The target is a bacterial PqqD family protein, with the sequence MTESQEKTNLLELTPTRNVQWEFDENQLVVLLIPKFKNRFTVKYFEPLLAKKHFRLKLDTFGSFVWNQADGNATVMAIGDKMKTHFGDSVEPVYERVGKFIHMLQREKFITLNHPK

The starting antibody Fv, numbered sequentially along each chain, is VH: EVKLHQSGAELVNPGASVKISCKAPGYNFTDYMTEWVKQRPGHGLEWIGEISSAFDFINYNEKFKDKATFTADTSSNTAYMQLSSLTSDDSAVYYCAKDRFEYWGQGTTVTVSS VL: DIELTQSPSSMYASLGERVTITCKASQDVGFFVNWFQQKPGKSPKTLIYHANSLDDGVPSRFSGSGSGQDYSLIISSLEFEDMGIYYCLQYYGIQNTFGGGTKLELK

A model of the two together, with the target as the first chain:
């Protein structure tokens, strides 16, 4: 199959946030992740709970990446900004950002699109 | 109920190579990352590395970068790990896993004869 | 690399006992922690993902807790079938790492 023979270069894609989030007191990102995903759990447990979301706190690295994921920057550009902002402490920056973005996409916390 | 299927056990001579396959069912896994794990008899789990079947991304544990080579075939939904220059230290059960280690293969036992 | 220190390395517990296994990370891993159970001769089985989310089909006596660098797996009331080895894993860093394992045996 011709179309499936070549992998997409992750660094060229643009991530866009796809879940609700907020900032904590230290300006770190807190993702608001739905607690229940299957029909049985949602039907019988969610109405009884005070909270309907997991609060998933990102560290400084993750928060910086998340704040750039607005659909306007490629993964490579995000890595460039990370390197400028944090210096050598984030190396290997493109691999780290790439892995983190891949993880977020798998969880459907972001979407990935080709740049215009 | 989603299971990963690995290729069968291998008995090989020192210095040889083996190639282990890990097939996900024809199921809608978007942006698949395949993880590879080593477990020597009586030892814990050791991460070898990961490969994306959808993106141009491969990440090796530094310890294994000269030992393991990952490839993937998107059309057959199969990932591969080749182990080279085998020694007795490479005798282990090798697992694949996907989706943040939520799904595991059954393991492939590699025995390097001494 | 992010190191995971699992405690204890082995333990004995009685049926019905509350069991706690800990996993300490060398840095903040942001809930990107899984817990696994492995029985002799079998593949690891995922119990907990995202530090505290119970995987489908896992008995409700299992739970996970923690944040930052400190994570725990809890078995509220030990059953005979819970004997085995338990591992934590972090997948936040560029290198994924497993804890050293905790062998749980019947007292």
């Amino acid at each position: 199959m011709t179309e499936s023979q070549e992998k997409t270069n992750l660094l060229e894609l643009t991530p866009t946030r796809n879940v609700q989030w907020e900032f904590d007191e230290n300006q770190l990102v807190v993702l608001l992740i739905p607690k229940f995903k299957n029909r049985f759990t949602v039907k019988y447990f969610e109405p009884l709970l005070a909270k309907k979301h997991f609060r998933l706190k990102l560290d400084t690295f993750g928060s910086f990446v998340w704040n750039q994921a607005d659909g306007n920057a490629t993964v490579m550009a995000i890595g460039d900004k990370m390197k400028t902002h944090f210096g050598d402490s984030v190396e290997p920056v493109y691999e780290r950002v790439g892995k983190f973005i891949h993880m977020l996409q798998r969880e459907k916390f972001i979407t990935l699109n080709h740049p215009k | 109920e989603v299971k990963l299927h690995q290729s069968g056990a291998e008995l090989v001579n020192p210095g040889a190579s083996v190639k282990i396959s890990c097939k996900a069912p024809g199921y809608n896994f978007t942006d698949y990352m395949t993880e590879w794990v080593k477990q020597r008899p009586g030892h814990g789990l050791e991460w070898i590395g990961e490969i994306s079947s959808a993106f141009d991304f491969i990440n090796y544990n530094e310890k294994f970068k000269d030992k393991a080579t990952f490839t993937a075939d998107t059309s057959s939904n199969t990932a591969y790990m080749q182990l080279s220059s085998l020694t007795s230290d490479d005798s282990a059960v090798y697992y694949c896993a996907k989706d943040r280690f939520e799904y595991w293969g059954q393991g492939t036992t590699v025995t390097v004869s001494s | 690399d992010i190191e995971l220190t699992q405690s204890p390395s082995s333990m004995y517990a009685s049926l019905g006992e509350r069991v706690t296994i800990t996993c300490k990370a060398s840095q903040d891993v942001g809930f990107f922690v899984n817990w696994f159970q492995q029985k002799p001769g079998k593949s690891p089985k995922t119990l907990i993902y995202h530090a505290n989310s119970l995987d489908d089909g896992v008995p409700s006596r299992f739970s996970g807790s923690g944040s930052g660098q400190d994570y725990s797996l809890i078995i509220s009331s030990l059953e005979f079938e819970d004997m085995g080895i338990y591992y934590c894993l972090q997948y936040y860093g560029i290198q994924n790492t497993f804890g050293g394992g905790t062998k749980l045996e019947l007292k």

All structures and binding effects here are predicted from computer-generated models, not measured.

In the presence of VH F55W and VL Y92W, the first round's edits, predicted binding is greatly diminished. In the starting design, VH F55 in CDR-H2 nestles among target T8, L10, L13, H102 and L112, while VL Y92 in CDR-L3 hydrogen-bonds to target D59 and lies against F100. The variant cannot be placed reliably. Tryptophan may crowd either site, and it removes the hydroxyl at VL 92. The starting design remains the incumbent.

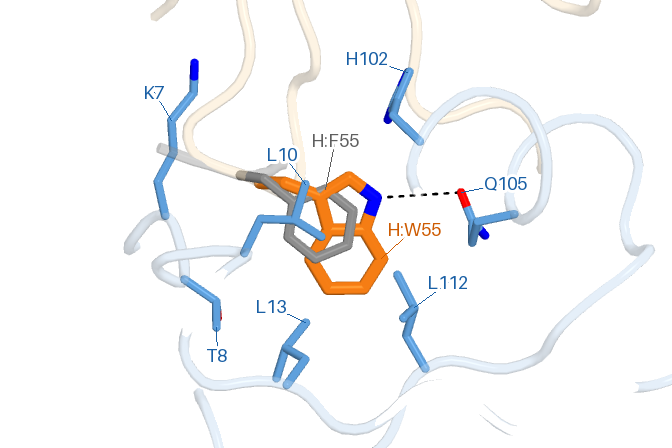
VH F55W near target T8, L10, L13, H102 and L112, with the old side chain gray, the new one orange and target residues blue. The close-ups each come from a single predicted structure, whose polar contacts are dashed; the description keeps to bonds found in a majority of the models.

Round two carries VH D31T, F55H and D99G, and is predicted to underperform the incumbent by a wide margin. VH D31 (CDR-H1) only grazes target H102, as VH D99 (CDR-H3) does target R106. With no dependable model of the variant, we can only infer that polar histidine suits the leucine-rich patch poorly, or that glycine loosens CDR-H3.

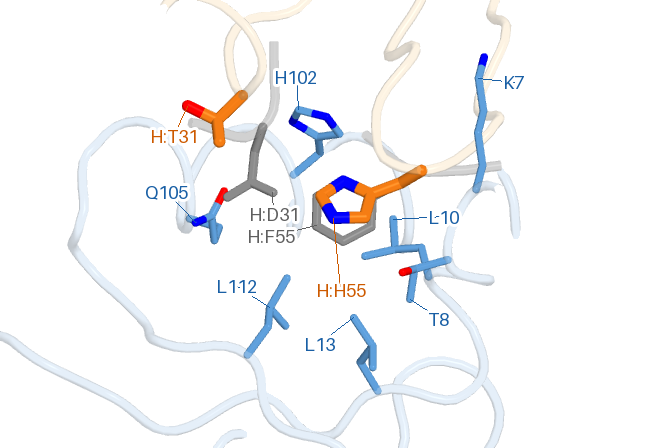
VH F55H and D31T, overlaid on the earlier pose, with target T8, L10, L13 and H102.

Introducing VH F55L and VL Y92R in round three sharply decreases predicted affinity. Again the binding geometry is unresolved. Leucine is hydrophobic but lacks a broad, flat face, and although arginine could in principle pair with target D59, it gives up the ring that meets F100. Either loss could be responsible.

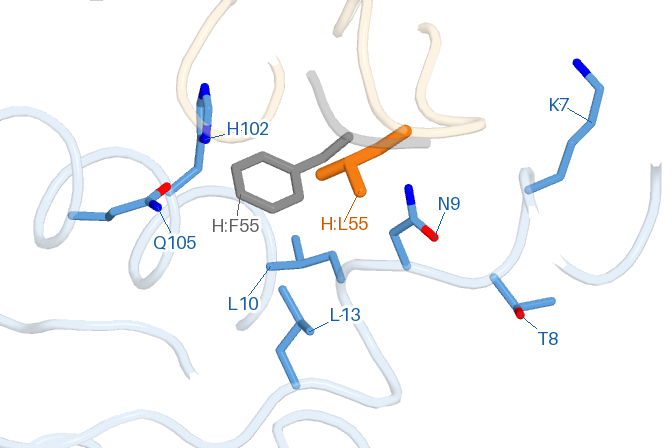
VH F55L beside target T8, L10, L13 and H102.

The round four mutant, VH M33V, D56A and R100Y, should bind much less avidly than the incumbent. VH M33 rests on target H102, and VH D56 pairs backbone to backbone with target T8. VH R100 forms a salt bridge with target E107 but also sits near the like-charged R106. Valine shortens the reach toward H102, and tyrosine puts a rigid ring in CDR-H3, but without a trustworthy pose the effects cannot be separated.

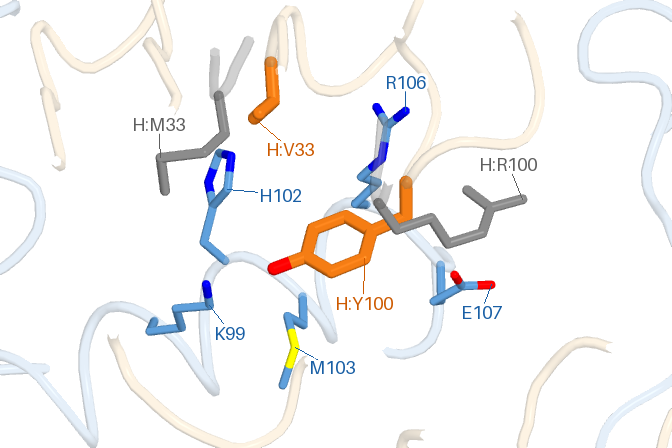
VH R100Y and M33V with target K99, H102, M103, R106 and E107.

In round five, VH D31Y with VL Y91F makes for a worse binder in the prediction. VH Y31 gains a hydrogen bond from its backbone to target H102, and VL F91 touches target M103 just as the tyrosine does. VL I94 trades target E95 for P92. These contacts do not explain the decline, a reminder that an extra hydrogen bond guarantees nothing.

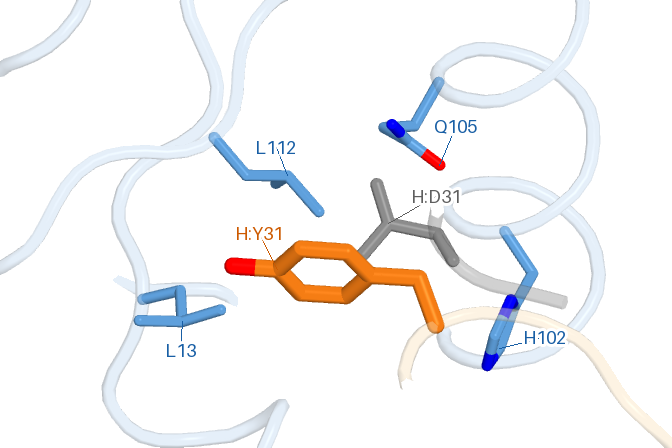
VH D31Y near target L13, H102, Q105 and L112.

It seems that VH I51L and R100Q, tried in round six, are strongly unfavorable to predicted binding. VH I51 in CDR-H2 merely brushes target K7, so any effect there may come through loop shape. Glutamine at VH 100 removes both the repulsion from target R106 and the salt bridge to E107 while staying fairly long. No convincing complex emerges, leaving the cause open.

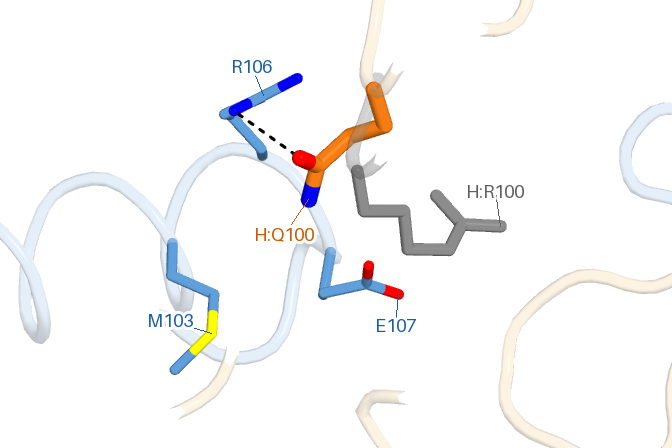
VH R100Q with target M103, R106 and E107.

With round seven's VH F57Y and VL Q95S, predicted binding appears essentially unaffected. Either ring at VH 57, in CDR-H2, lies against target K99, and either residue at VL 95 hardly reaches that lysine. VL N52 picks up a contact with target F54, to no evident benefit. The incumbent stays.

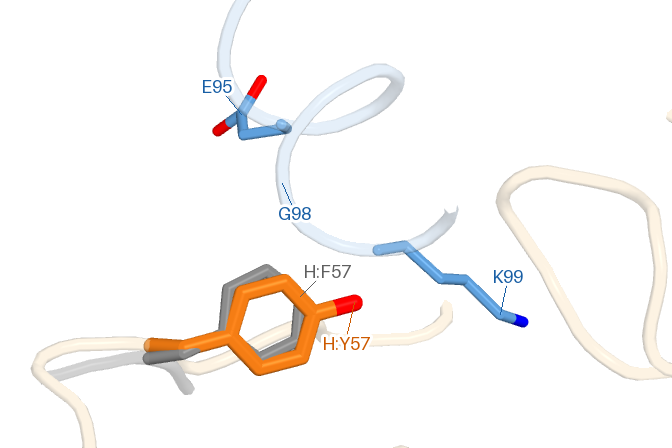
VH F57Y beside target E95, G98 and K99.

Round eight carries VH M33L, S53Y and R100M, and is predicted to fall far short of the incumbent. The variant has no well-defined binding mode. Leucine branches where methionine meets target H102, tyrosine adds bulk where serine skims K7, and methionine at VH 100 keeps much of arginine's length without its charge. Any of these might disturb the fit.

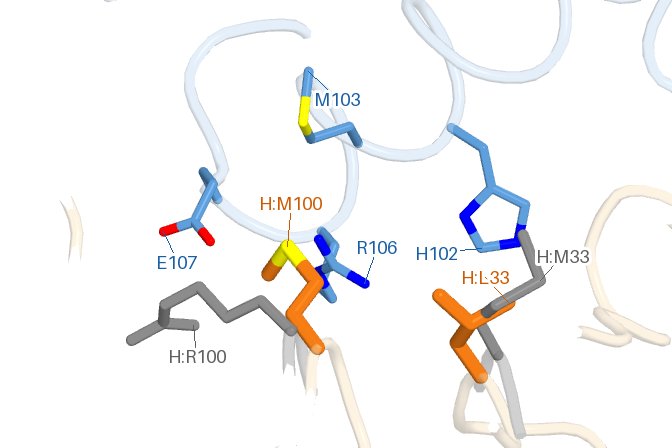
VH R100M and M33L, overlaid on the earlier pose, with target H102, M103, R106 and E107.

Introducing VH D31T, VH F55Y and VL D55E in round nine increases predicted affinity. VH Y55 keeps all of phenylalanine's packing partners, VH T31 lightly touches target Q105 as well as H102, and VL 55 in CDR-L2 has no lasting contact either way. Elsewhere, VH F57 gains packing on target G98 and VH D99 on R106, while VH R100 loses it on E107 and VL Y92 on F100.

No edit is isolated, but tyrosine is the one replacement at VH 55 that retains the six-membered ring, which plausibly preserves the fit. All three edits are carried forward in the new incumbent.

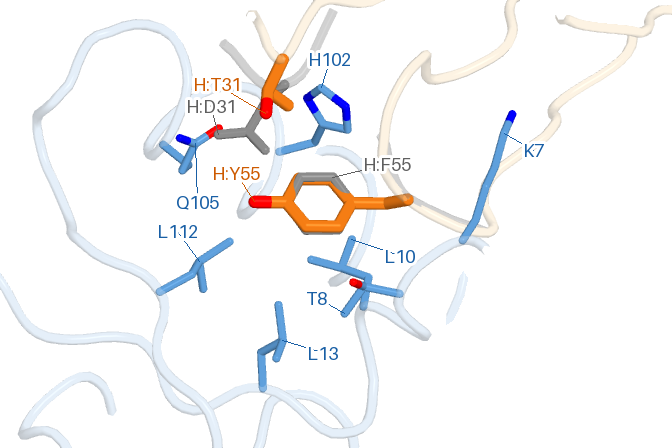
VH F55Y and D31T with target T8, L10, L13, H102, Q105 and L112.

Round ten's VH Y32L and S52G mutant should bind far less avidly than the incumbent. VH Y32 has only marginal contact with target H102, but VH S52 hydrogen-bonds to it and, through its backbone, to target K7. Glycine removes the hydroxyl and frees the backbone, making it the likelier cause, though the variant's placement is too uncertain to confirm this.

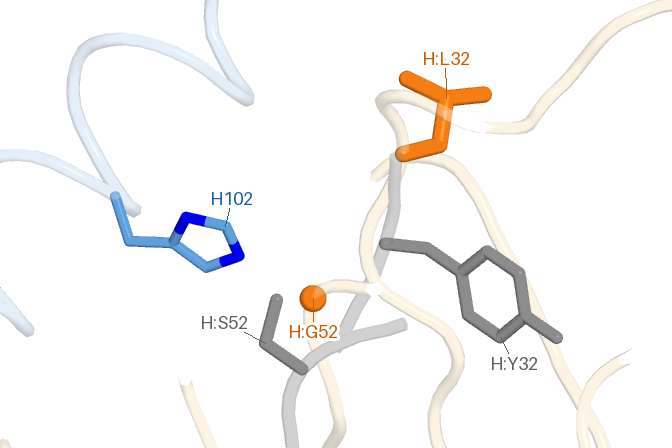
VH S52G and Y32L beside target H102.

In round eleven, VH M33Y, VH R100F and VL F31Y make for a much worse predicted binder. VH Y33 adds target K99 to its H102 contact, and VH F100 meets target M103 and R106 without the salt bridge. VL Y31, in CDR-L1, keeps target L56 but swaps L58 for F54. The whole pose shifts, costing VH S52 both hydrogen bonds and VH Y55 its contact with target L112. The added bulk probably displaces CDR-H2.

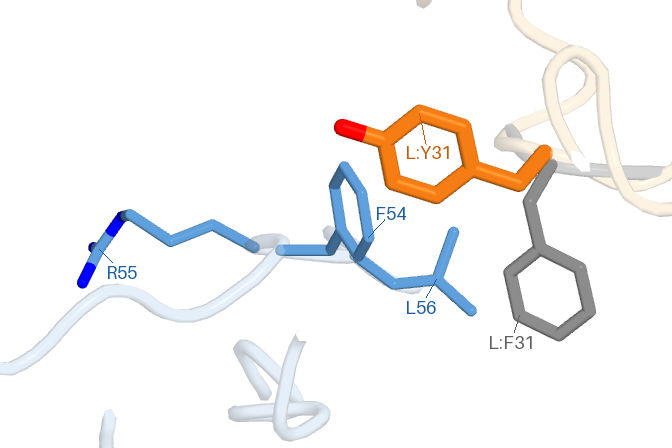
VL F31Y with target F54, R55 and L56, the old binder overlaid on the new pose.

It seems that VH S53A and F57Y, in round twelve, are unfavorable to predicted binding. VH A53 loses serine's faint contact with target K7, and VH Y57 slips off G98 and scarcely meets K99. The backbone hydrogen bonds from VH S52 to target K7 and VH D56 to T8 also disappear. New contacts with target Q105, K57 and F109 apparently cannot make up for a loosened CDR-H2.

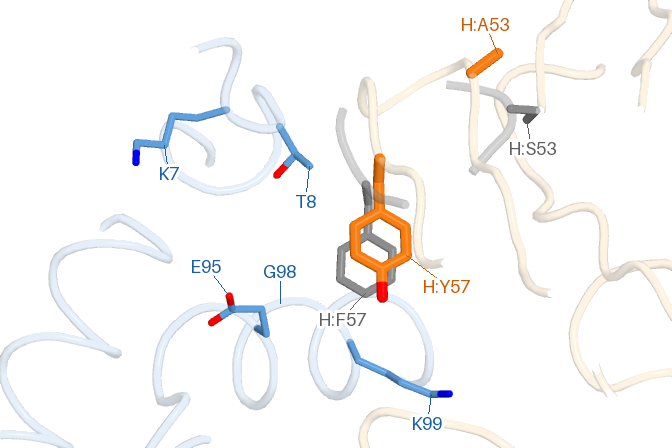
VH F57Y and S53A with target K7, T8, E95, G98 and K99.

In the presence of round thirteen's VH R100A and VL I94F, predicted binding appears enhanced. VH A100 still touches target R106, shedding both the repulsion and the E107 salt bridge, and neighboring VH D99 now forms a salt bridge and a backbone hydrogen bond with R106. VL F94 keeps isoleucine's contacts with target E95, R96 and K99 and extends to P92. VH F57 also reaches target E95, while VL F32 loses F100.

The E107 salt bridge thus looks dispensable. Since variants with tyrosine, glutamine, methionine or phenylalanine at VH 100 fare badly, small size may matter alongside loss of charge, though each has companion edits. Both edits pass into the new incumbent, sharing the credit.

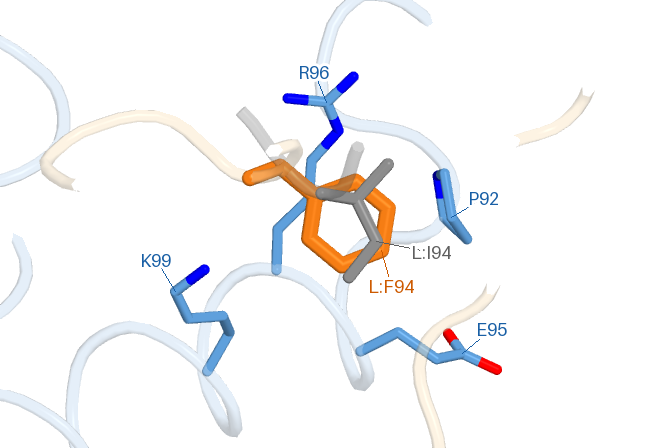
VL I94F with target P92, E95, R96 and K99.

Round fourteen carries VH F57Y, VL S53N and VL N96Y, and is predicted to underperform the incumbent badly. VL N96 hydrogen-bonds to target K99, whereas the tyrosine engages R106 in a shifted pose. VH Y57 moves from target E95, G98 and K99 to H102, and VL N53 newly touches target K35. VH E50 loses its salt bridge to K99, and VH A54 its backbone bond to T8. A large ring at VL 96 plausibly disrupts the polar cradle around the lysine.

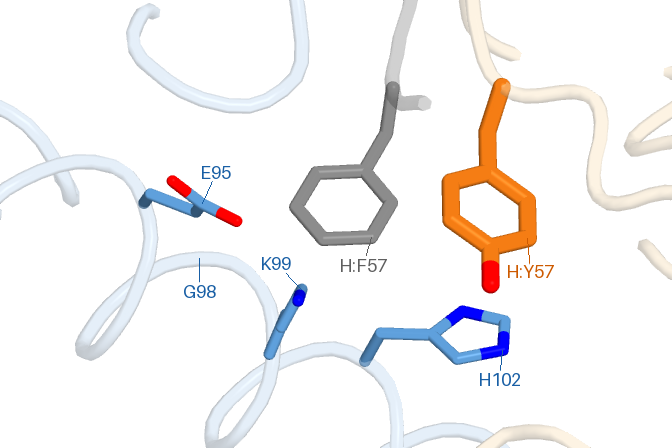
VH F57Y with target E95, G98, K99 and H102.

Introducing VH F57Y, VL N52D and VL S53N in round fifteen decreases predicted affinity. VH Y57 holds target G98 and K99 but loses E95, and VH A100 leaves target R106. In CDR-L2, VL D52 just skims target F54 and VL N53 finds no stable partner. The milder decline, with two edits shared, points to VL N96Y as a main cause of the previous round's drop. The incumbent stands.

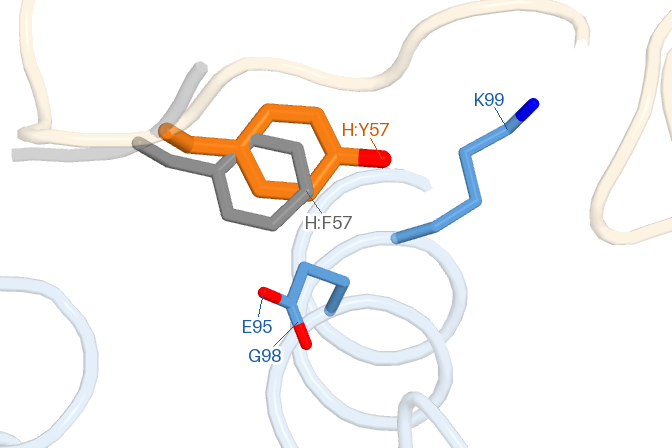
VH F57Y near target E95, G98 and K99.

The best design is therefore round thirteen's, combining VH D31T, F55Y and R100A with VL D55E and I94F. It is predicted to bind far better than the start, with a confidently modelled interface. Its sequence is VH: EVKLHQSGAELVNPGASVKISCKAPGYNFTTYMTEWVKQRPGHGLEWIGEISSAYDFINYNEKFKDKATFTADTSSNTAYMQLSSLTSDDSAVYYCAKDAFEYWGQGTTVTVSS VL: DIELTQSPSSMYASLGERVTITCKASQDVGFFVNWFQQKPGKSPKTLIYHANSLEDGVPSRFSGSGSGQDYSLIISSLEFEDMGIYYCLQYYGFQNTFGGGTKLELK

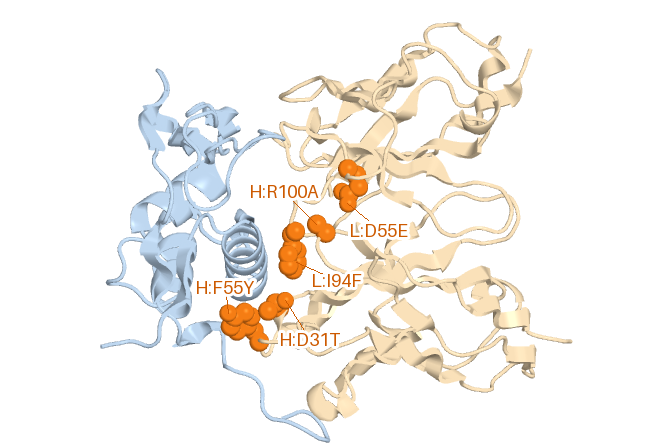
The whole final complex, with the target pale blue, the binder pale orange and side chains that differ from the start as orange spheres.

The predictions favor a binder that surrounds the target helix bearing K99, H102 and R106. Target K99 wants an acid at VH 50, a compact polar side chain at VL 96, and backbone hydrogen bonds from VL 93 and 94, flanked by phenylalanines at VH 57 and VL 94. Target H102 is served by VH M33 and the hydroxyl of VH S52. Target R106 appears to prefer an acid at VH 99 beside a small, neutral residue at VH 100.

Around that core, the models favor a six-membered aromatic ring at VH 55 against target L10, L13 and L112; in the best design, its tyrosine also hydrogen-bonds to Q105. The CDR-H2 backbone should stay paired with target K7 and T8. VL F31 and F32 cover hydrophobic surface around target L56 and M103, while VL Y92 and H50 hydrogen-bond to target D59 and E107 respectively.

The predictions argue against bulky replacements at VH 33, VH 100 and VL 96, glycine at VH 52, and giving up the six-membered rings at VH 55 and VL 92. Tyrosine at VH 57 never accompanies a gain. Because every round combines edits, these preferences remain inferences.